Substitutions in a minibinder against an antiterminator Q family protein

How can a small helical protein cover a surface where nonpolar side chains lie among charged and polar ones? This mostly helical site on an antiterminator Q family protein from Psychrobacter poses that problem: burying hydrocarbon is generally favorable, but polar groups taken out of water need new partners.

Target sequence: MMQITSDDLYEFGEWARDHKDDLEPTSAWVLIERNNVARPTSRGYSMTDEKAAKIDKAVCALTKHSPRLAQVFTAHYVLGASYRDLAHSQKCSRTVVSKQITEASGFVIGAVTMIGNA

Starting binder, 71 residues: MSEEEEALLRRIKRLYRERVAESEEDAEAFEAIDDPEEMARFLANNSSESRIGHWLRYLLAQLLFGIRARQ

In silico complex, binder last:
């Protein structure tokens, strides 16, 4: 049974950024680096490809359920957007963003557990 | 939407057509969507196993939340 925590979600973000060479060159990485204050590759995490794939599948399921929550999740964990950045972008309070992140994180954590139990 | 955001959306649609879509119909269906959230839902439903599809969803998140043209 695979159990994950919010720390694993931040590690998933680092994993996703480290695998940018699996993508076509795009201007998106330039934009991500500017917005994320240059999140360079780091060896400070232990995410495996298998675990990352399950988290990514859970994020895909979240996207089908609520594209807004999935996009907030991705912006925060993968792209490094702060709660303040997300509140400004959505024209809402940081409290709303905090609830969005909590809901999205809980969904992903729960979905990974369910995928692991199958 | 700014010119830069529109250009990025066009690039996302081009990448989908060139690297992910399996038919002309799929490419045209994706290109007809203008709402980044619905584009993300489309990608989740139609390219969930594609690594490029995953990264297109990440680009859409940047467009939706973190990218006002020139931050």
């Amino acid at each position: 049974m695979m159990q994950i925590t919010s720390d694993d979600l931040y590690e998933f973000g680092e994993w996703a950024r480290d695998h940018k060479d699996d993508l076509e060159p795009t201007s998106a990485w330039v934009l991500i680096e500017r917005n994320n204050v240059a999140r360079p590759t780091s060896r400070g995490y232990s995410m495996t490809d298998e675990k990352a794939a399950k988290i990514d599948k859970a994020v895909c399921a979240l996207t089908k359920h609520s594209p807004r929550l999935a996009q907030v999740f991705t912006a925060h964990y993968v792209l490094g957007a702060s709660y303040r950045d997300l509140a400004h972008s959505q024209k809402c309070s940081r409290t709303v963003v905090s609830k969005q992140i909590t809901e999205a994180s809980g969904f992903v954590i729960g979905a990974v557990t369910m995928i692991g139990n199958a | 939407m700014s010119e830069e955001e529109e250009a990025l959306l066009r690039r996302i649609k081009r990448l989908y057509r060139e690297r992910v879509a399996e038919s002309e119909e799929d490419a045209e269906a994706f290109e007809a969507i203008d709402d980044p959230e619905e584009m993300a839902r489309f990608l989740a439903n139609n390219s969930s196993e594609s690594r490029i599809g995953h990264w297109l969803r990440y680009l859409l998140a940047q467009l939706l939340f973190g990218i006002r043209a020139r931050q």

None of these binders has been made or assayed; all structures and outcomes are computed. Each step makes substitutions in the baseline, the best binder so far, and is compared with it.

Step 1. Q: Leu60, in binder helix 4, only grazes target Gln71. What does p.Leu60Ile do?

A: Predicted binding is about the same, and the baseline stays. Ile60 rests against target Gln71 and the binder shifts, its Tyr58 trading target Thr74 for Lys20 and Leu79. The gains and losses may cancel.

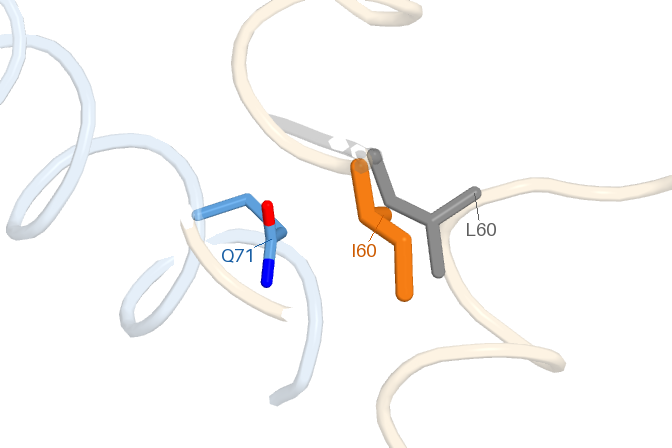
The p.Leu60Ile substitution beside target Gln71, with the old side chain gray, the new one orange and the target blue. The close-ups each come from a single predicted structure, whose polar contacts are dashed; the text goes by what most predictions agree on, which may be fewer bonds.

Step 2. Q: Binder Gln62 in helix 4 brushes target Leu79, while binder Arg70, in the tail, has no lasting partner. How does p.Gln62Glu/p.Arg70Asp fare?

A: The calculation has no clear preference, so neither is kept. Glu62 and Asp70 stay just as peripheral, which probably explains why the added negative charge matters little.

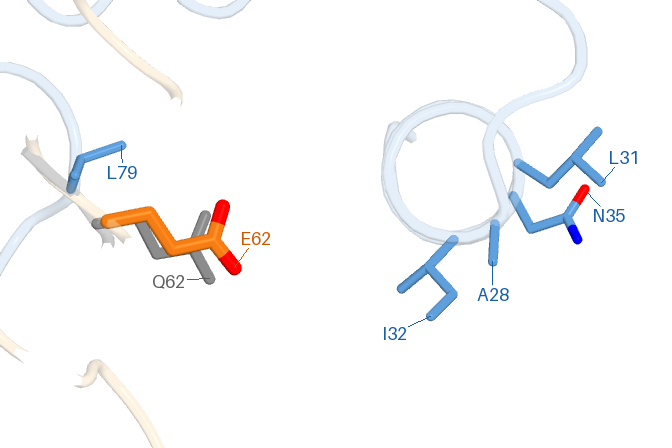
The p.Gln62Glu substitution with target Leu31, Ile32 and Leu79.

Step 3. Q: Trp55 in binder helix 4 lies against target Ala16 and Leu23. What follows from p.Trp55Met?

A: The predicted effect is neutral, and Trp55 remains. Met55 touches target Lys20 and Leu23, suggesting that a long, flexible nonpolar chain can stand in for the ring.

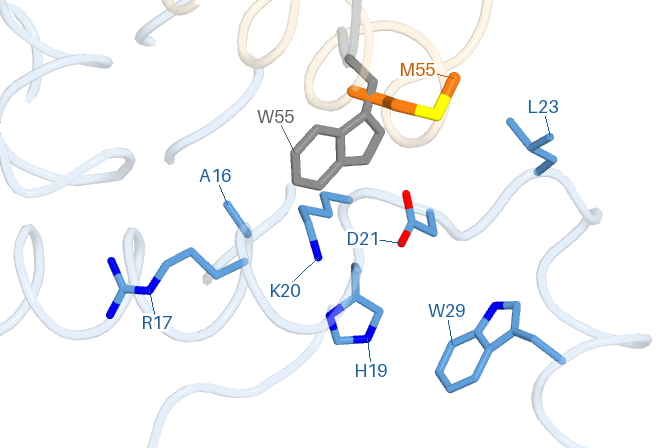
The p.Trp55Met substitution with target Ala16, Lys20 and Leu23.

Step 4. Q: In binder helix 4, Arg57 forms a salt bridge with target Asp56. Binder Phe65 nestles among target Arg68, Gln71, Val72, Ala75, Leu86, Ser89 and Gln90, with a backbone hydrogen bond to Ser89. What about p.Arg57Tyr/p.Phe65Trp?

A: This is a far poorer predicted binder and is dropped. It has no reliable placement on the target. Tyrosine cannot preserve the charge pair and tryptophan may overfill the pocket, but their effects cannot be separated.

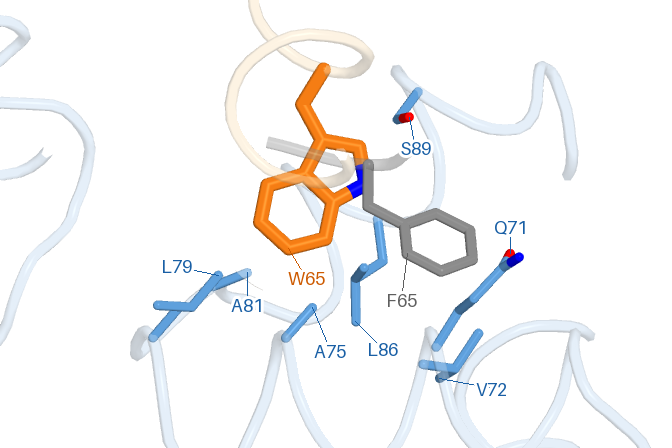
The p.Phe65Trp substitution with target Val72, Ala75, Leu86 and Ser89.

Step 5. Q: In binder helix 3, Glu37 and Arg41 both touch target Pro67. The glutamate pairs with target Arg68, and the arginine hydrogen-bonds to the backbone of target Lys64. What does p.Glu37Asp/p.Arg41Asn do?

A: The calculation strongly disfavors it, so the baseline stands. The binding arrangement becomes uncertain. Both replacements are shorter, and either might fall short of its partner.

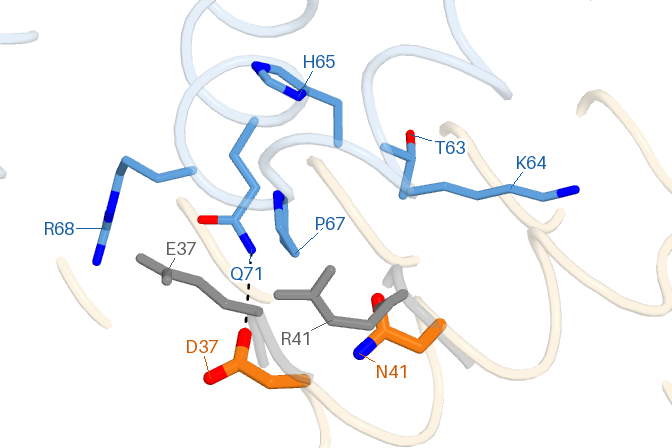
The p.Glu37Asp/p.Arg41Asn substitutions with target Lys64, Pro67 and Arg68.

Step 6. Q: Ala61 in binder helix 4 sits against target Thr74. How does p.Ala61Thr fare?

A: It is predicted to diminish binding greatly, and Ala61 stays. No dependable complex emerges. Threonine's branched side chain may crowd a close approach between helices, and it also suits a helix less well than alanine.

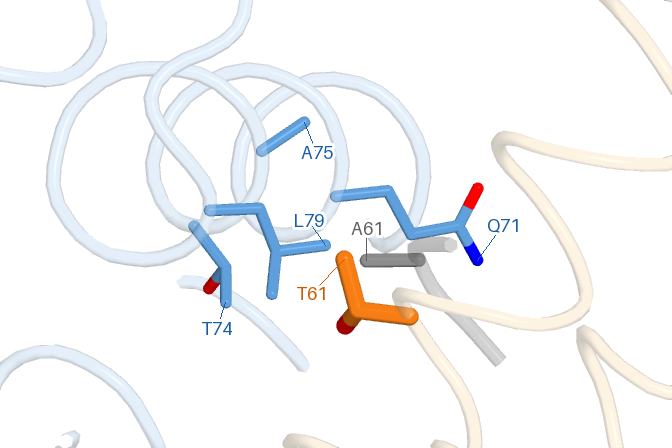
The p.Ala61Thr substitution with target Gln71, Thr74 and Ala75.

Step 7. Q: Binder Glu37 lies on target Pro67 and Arg68, forming a salt bridge with the latter, and Leu64 in binder helix 4 meets target Gln71. What comes of p.Glu37Met/p.Leu64Ile?

A: The modelled interface improves, and both substitutions enter the baseline. Met37 gives up the salt bridge but spans target Pro67, Arg68 and Gln71, while Ile64 still meets Gln71. Nonpolar packing may be worth more here than a charge pair, although neither substitution can be credited alone.

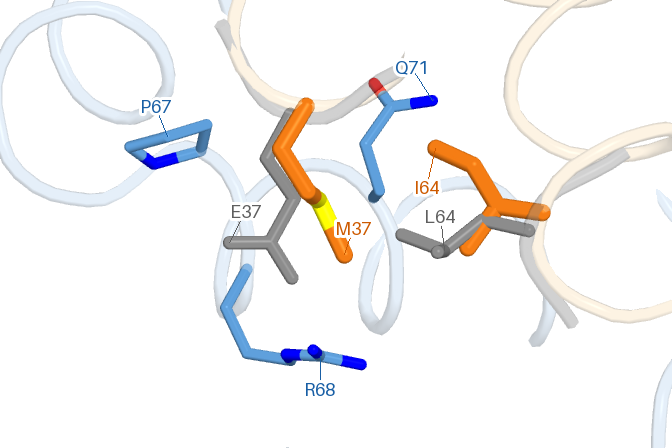
The p.Glu37Met/p.Leu64Ile substitutions with target Pro67, Arg68 and Gln71.

Step 8. Q: Ser48, in a binder loop, touches target Cys60, and binder Phe65 fills the pocket around target Val72, Leu86 and Ser89. What is the effect of p.Ser48Tyr/p.Phe65Tyr?

A: The predicted effect is negative, and neither is kept. Tyr48 finds no consistent partner. Tyr65 occupies the same pocket but loses the backbone hydrogen bond to target Ser89, and binder Arg57 loses its own to target Gln71. Any of these losses could contribute.

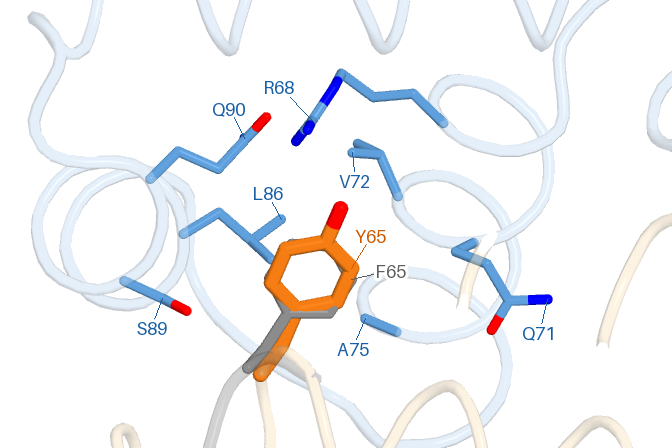
The p.Phe65Tyr substitution with target Gln71, Val72, Leu86 and Ser89.

Step 9. Q: His54 in binder helix 4 touches target Asp56 and hydrogen-bonds to it. What does p.His54Arg do?

A: It gives a far better predicted binder, which becomes the baseline. Arg54 lies against target Trp15 as well as Asp56, without the earlier hydrogen bond. Its longer reach to the aromatic ring, with positive charge near an acid, plausibly explains the gain.

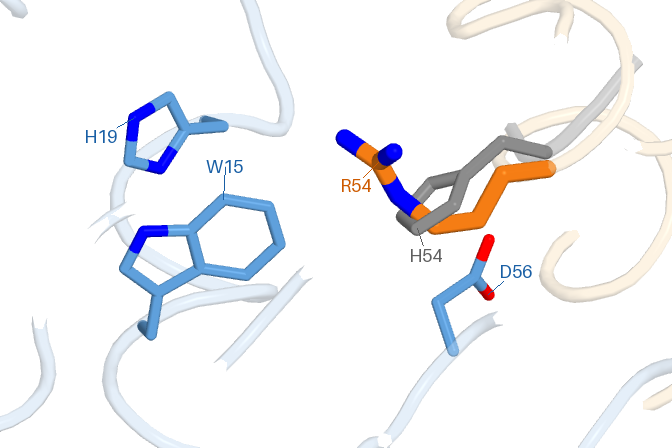
The p.His54Arg substitution with target Trp15, His19 and Asp56.

Step 10. Q: Binder Trp55 now rests on target Lys20 and Leu23. How does p.Trp55Ile compare?

A: The modelled interface deteriorates sharply, so Trp55 stays. Ile55 meets target Leu23 and Trp29, and the binder shifts, separating its Ala40 from target Gln71 and its Ile52 from target Leu23. Since methionine is tolerated in an earlier baseline, isoleucine's shorter, branched shape is a likelier cause than loss of the ring.

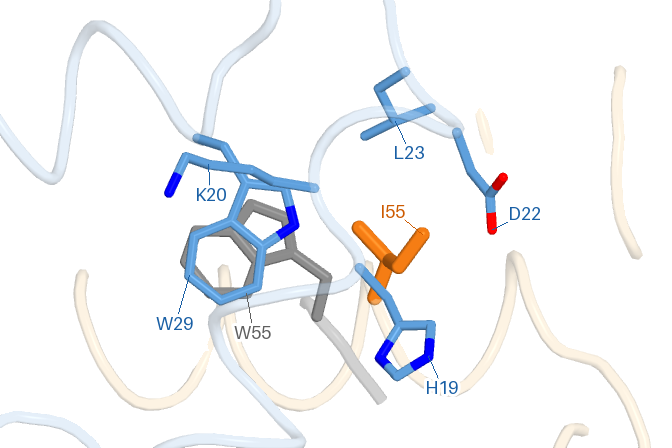
The p.Trp55Ile substitution with target Lys20, Leu23 and Trp29.

Step 11. Q: In binder helix 4, Ile52 touches target Leu23, and Tyr58 covers target Ala16, Thr74 and Val78. What follows from p.Ile52Ala/p.Tyr58Glu?

A: The predicted effect is strongly negative, and the pair is discarded. The binder cannot be placed with confidence. Alanine offers less packing surface and glutamate would bring charge to a largely nonpolar patch, so either could be responsible.

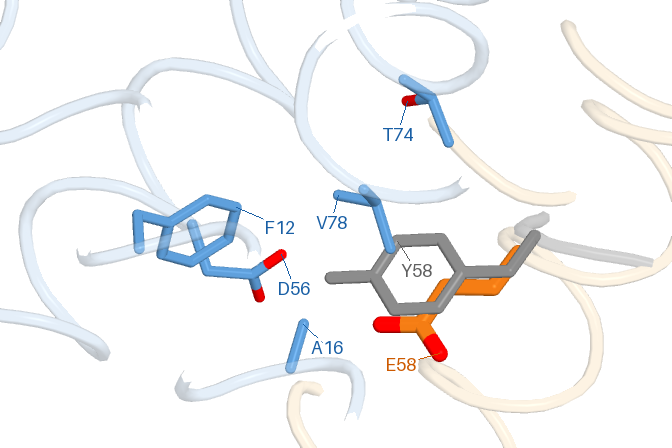
The p.Tyr58Glu substitution, overlaid on the earlier design's pose, with target Ala16, Thr74 and Val78.

Step 12. Q: Arg19 in binder helix 1 skims target Leu23, and binder Ile64 contacts target Gln71. What about p.Arg19Glu/p.Ile64Trp?

A: The pair is heavily disfavored by the calculation and is not kept. Glu19 only grazes target Thr26, while Trp64 spreads over target Arg68, Gln71, Val72 and Gln90. Binder Arg54 gains a salt bridge to target Asp56, but binder Ala40 and Arg57 lose their links to target Gln71. The bulky ring may disturb its neighbors.

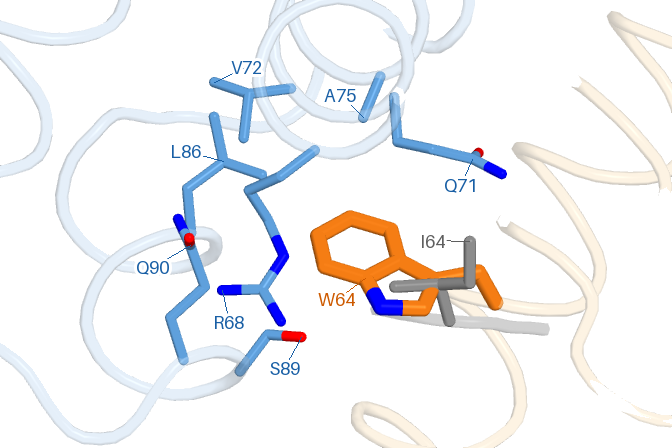
The p.Ile64Trp substitution with target Arg68, Gln71, Val72 and Gln90.

Step 13. Q: Ala44 in binder helix 3 sits against target Cys60, Thr63 and Lys64, and binder loop residue Glu49 brushes target Lys57. What does p.Ala44Leu/p.Glu49Asp do?

A: The variant is a much poorer predicted binder, leaving the baseline unchanged. Its position on the target is unresolved. Leucine may be too large for alanine's niche, though a contribution from Asp49 cannot be excluded.

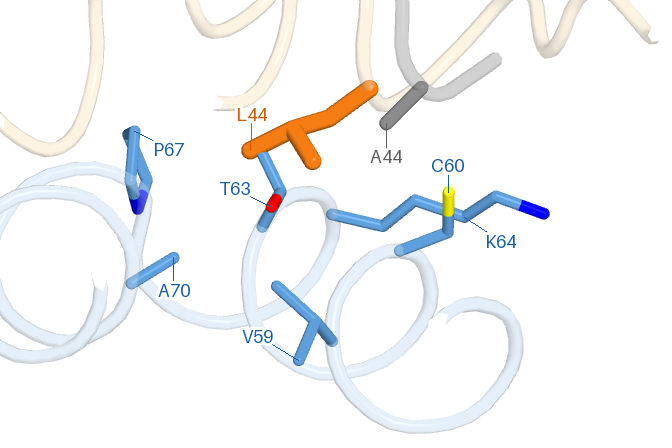
The p.Ala44Leu substitution, overlaid on the earlier design's pose, with target Cys60, Thr63 and Lys64.

Step 14. Q: Binder Ile64 leans on target Gln71. What happens with p.Ile64Trp alone?

A: It is predicted to diminish binding severely, and Ile64 remains. Trp64 reaches target Arg68, Gln71, Val72, Leu86 and Gln90, but the binder moves, and its Ala40, Arg57 and Phe65 lose contacts with target Gln71. The ring seems to compete for Phe65's pocket, and could suffice to explain step 12.

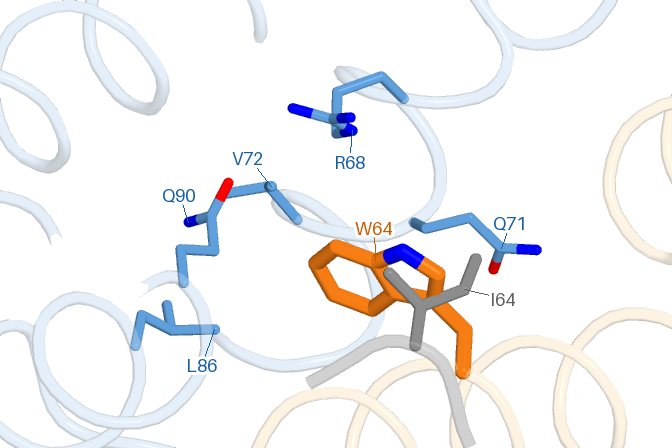
The p.Ile64Trp substitution with target Arg68, Gln71, Val72, Leu86 and Gln90.

Step 15. Q: Binder Ala44 faces target Cys60, Thr63 and Lys64. How does p.Ala44Tyr fare?

A: The modelled interface deteriorates greatly, so alanine is retained. No trustworthy arrangement is found. As with leucine, a large side chain probably holds helix 3 away from the target.

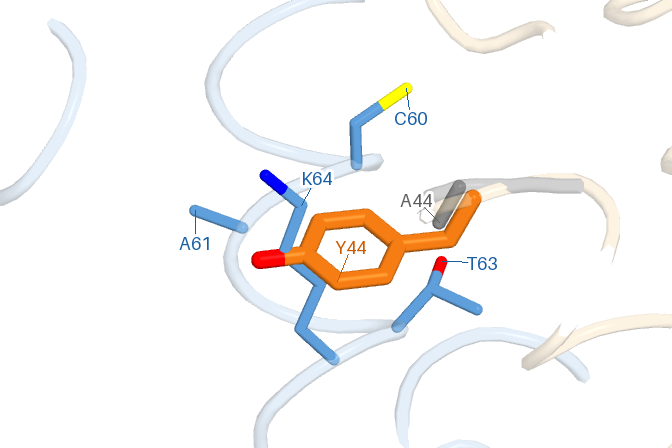
The p.Ala44Tyr substitution, overlaid on the earlier design's pose, with target Cys60, Thr63 and Lys64.

Step 16. Q: Arg70 in the binder's tail makes no sustained contact with the target. What does p.Arg70Lys change?

A: Predicted binding is essentially unchanged, and the baseline holds. Lys70 is equally unattached, consistent with a position outside the interface.

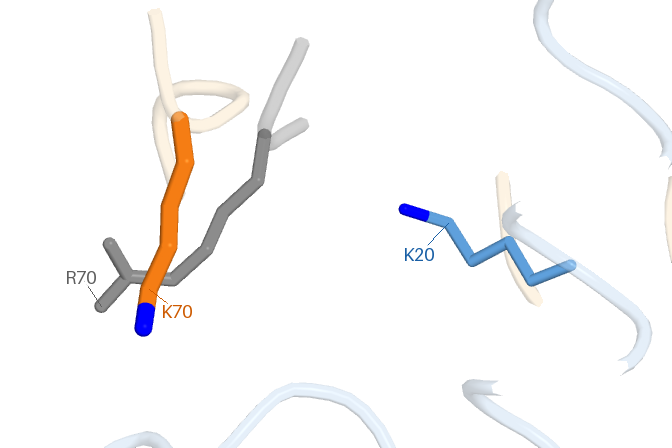
The p.Arg70Lys substitution with target Lys20.

The best design overall carries p.Glu37Met/p.His54Arg/p.Leu64Ile. It is a far better predicted binder than the start, with a confidently modelled interface.

Final sequence: MSEEEEALLRRIKRLYRERVAESEEDAEAFEAIDDPMEMARFLANNSSESRIGRWLRYLLAQLIFGIRARQ

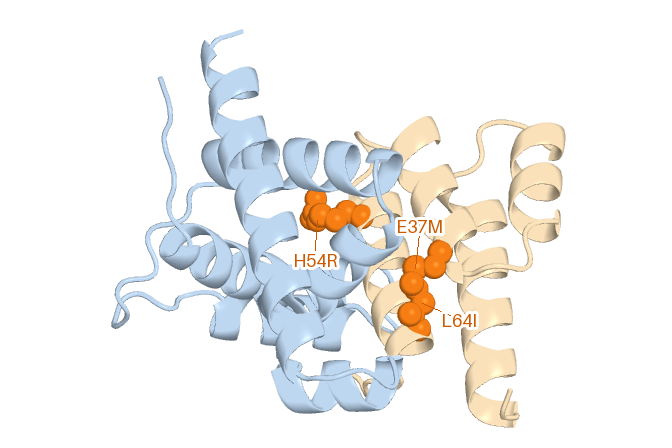
The whole final complex, with the target pale blue, the binder pale orange and the side chains that differ from the start as orange spheres.

What does this target want from a binder? Along binder helix 4, the predictions favor arginine at 54 against target Trp15 and Asp56, and a long nonpolar side chain, tryptophan or methionine, at 55 by target Leu23. The favored design also keeps Arg57 paired with target Asp56, Tyr58 over target Ala16, Thr74 and Val78, and Phe65 in the pocket by target Val72 and Leu86, although these positions are varied only alongside others.

In binder helix 3, it keeps Arg41 bonded to the backbone of target Lys64. Methionine at 37, on target Pro67 and Arg68, is favored jointly with isoleucine at 64, on target Gln71. Where the helices come close, at binder positions 44 and 61, the predictions favor alanine. They argue against enlarging those alanines, or placing isoleucine at 55 or tryptophan at 64, and are largely indifferent to the changes tried at 60, 62 and 70.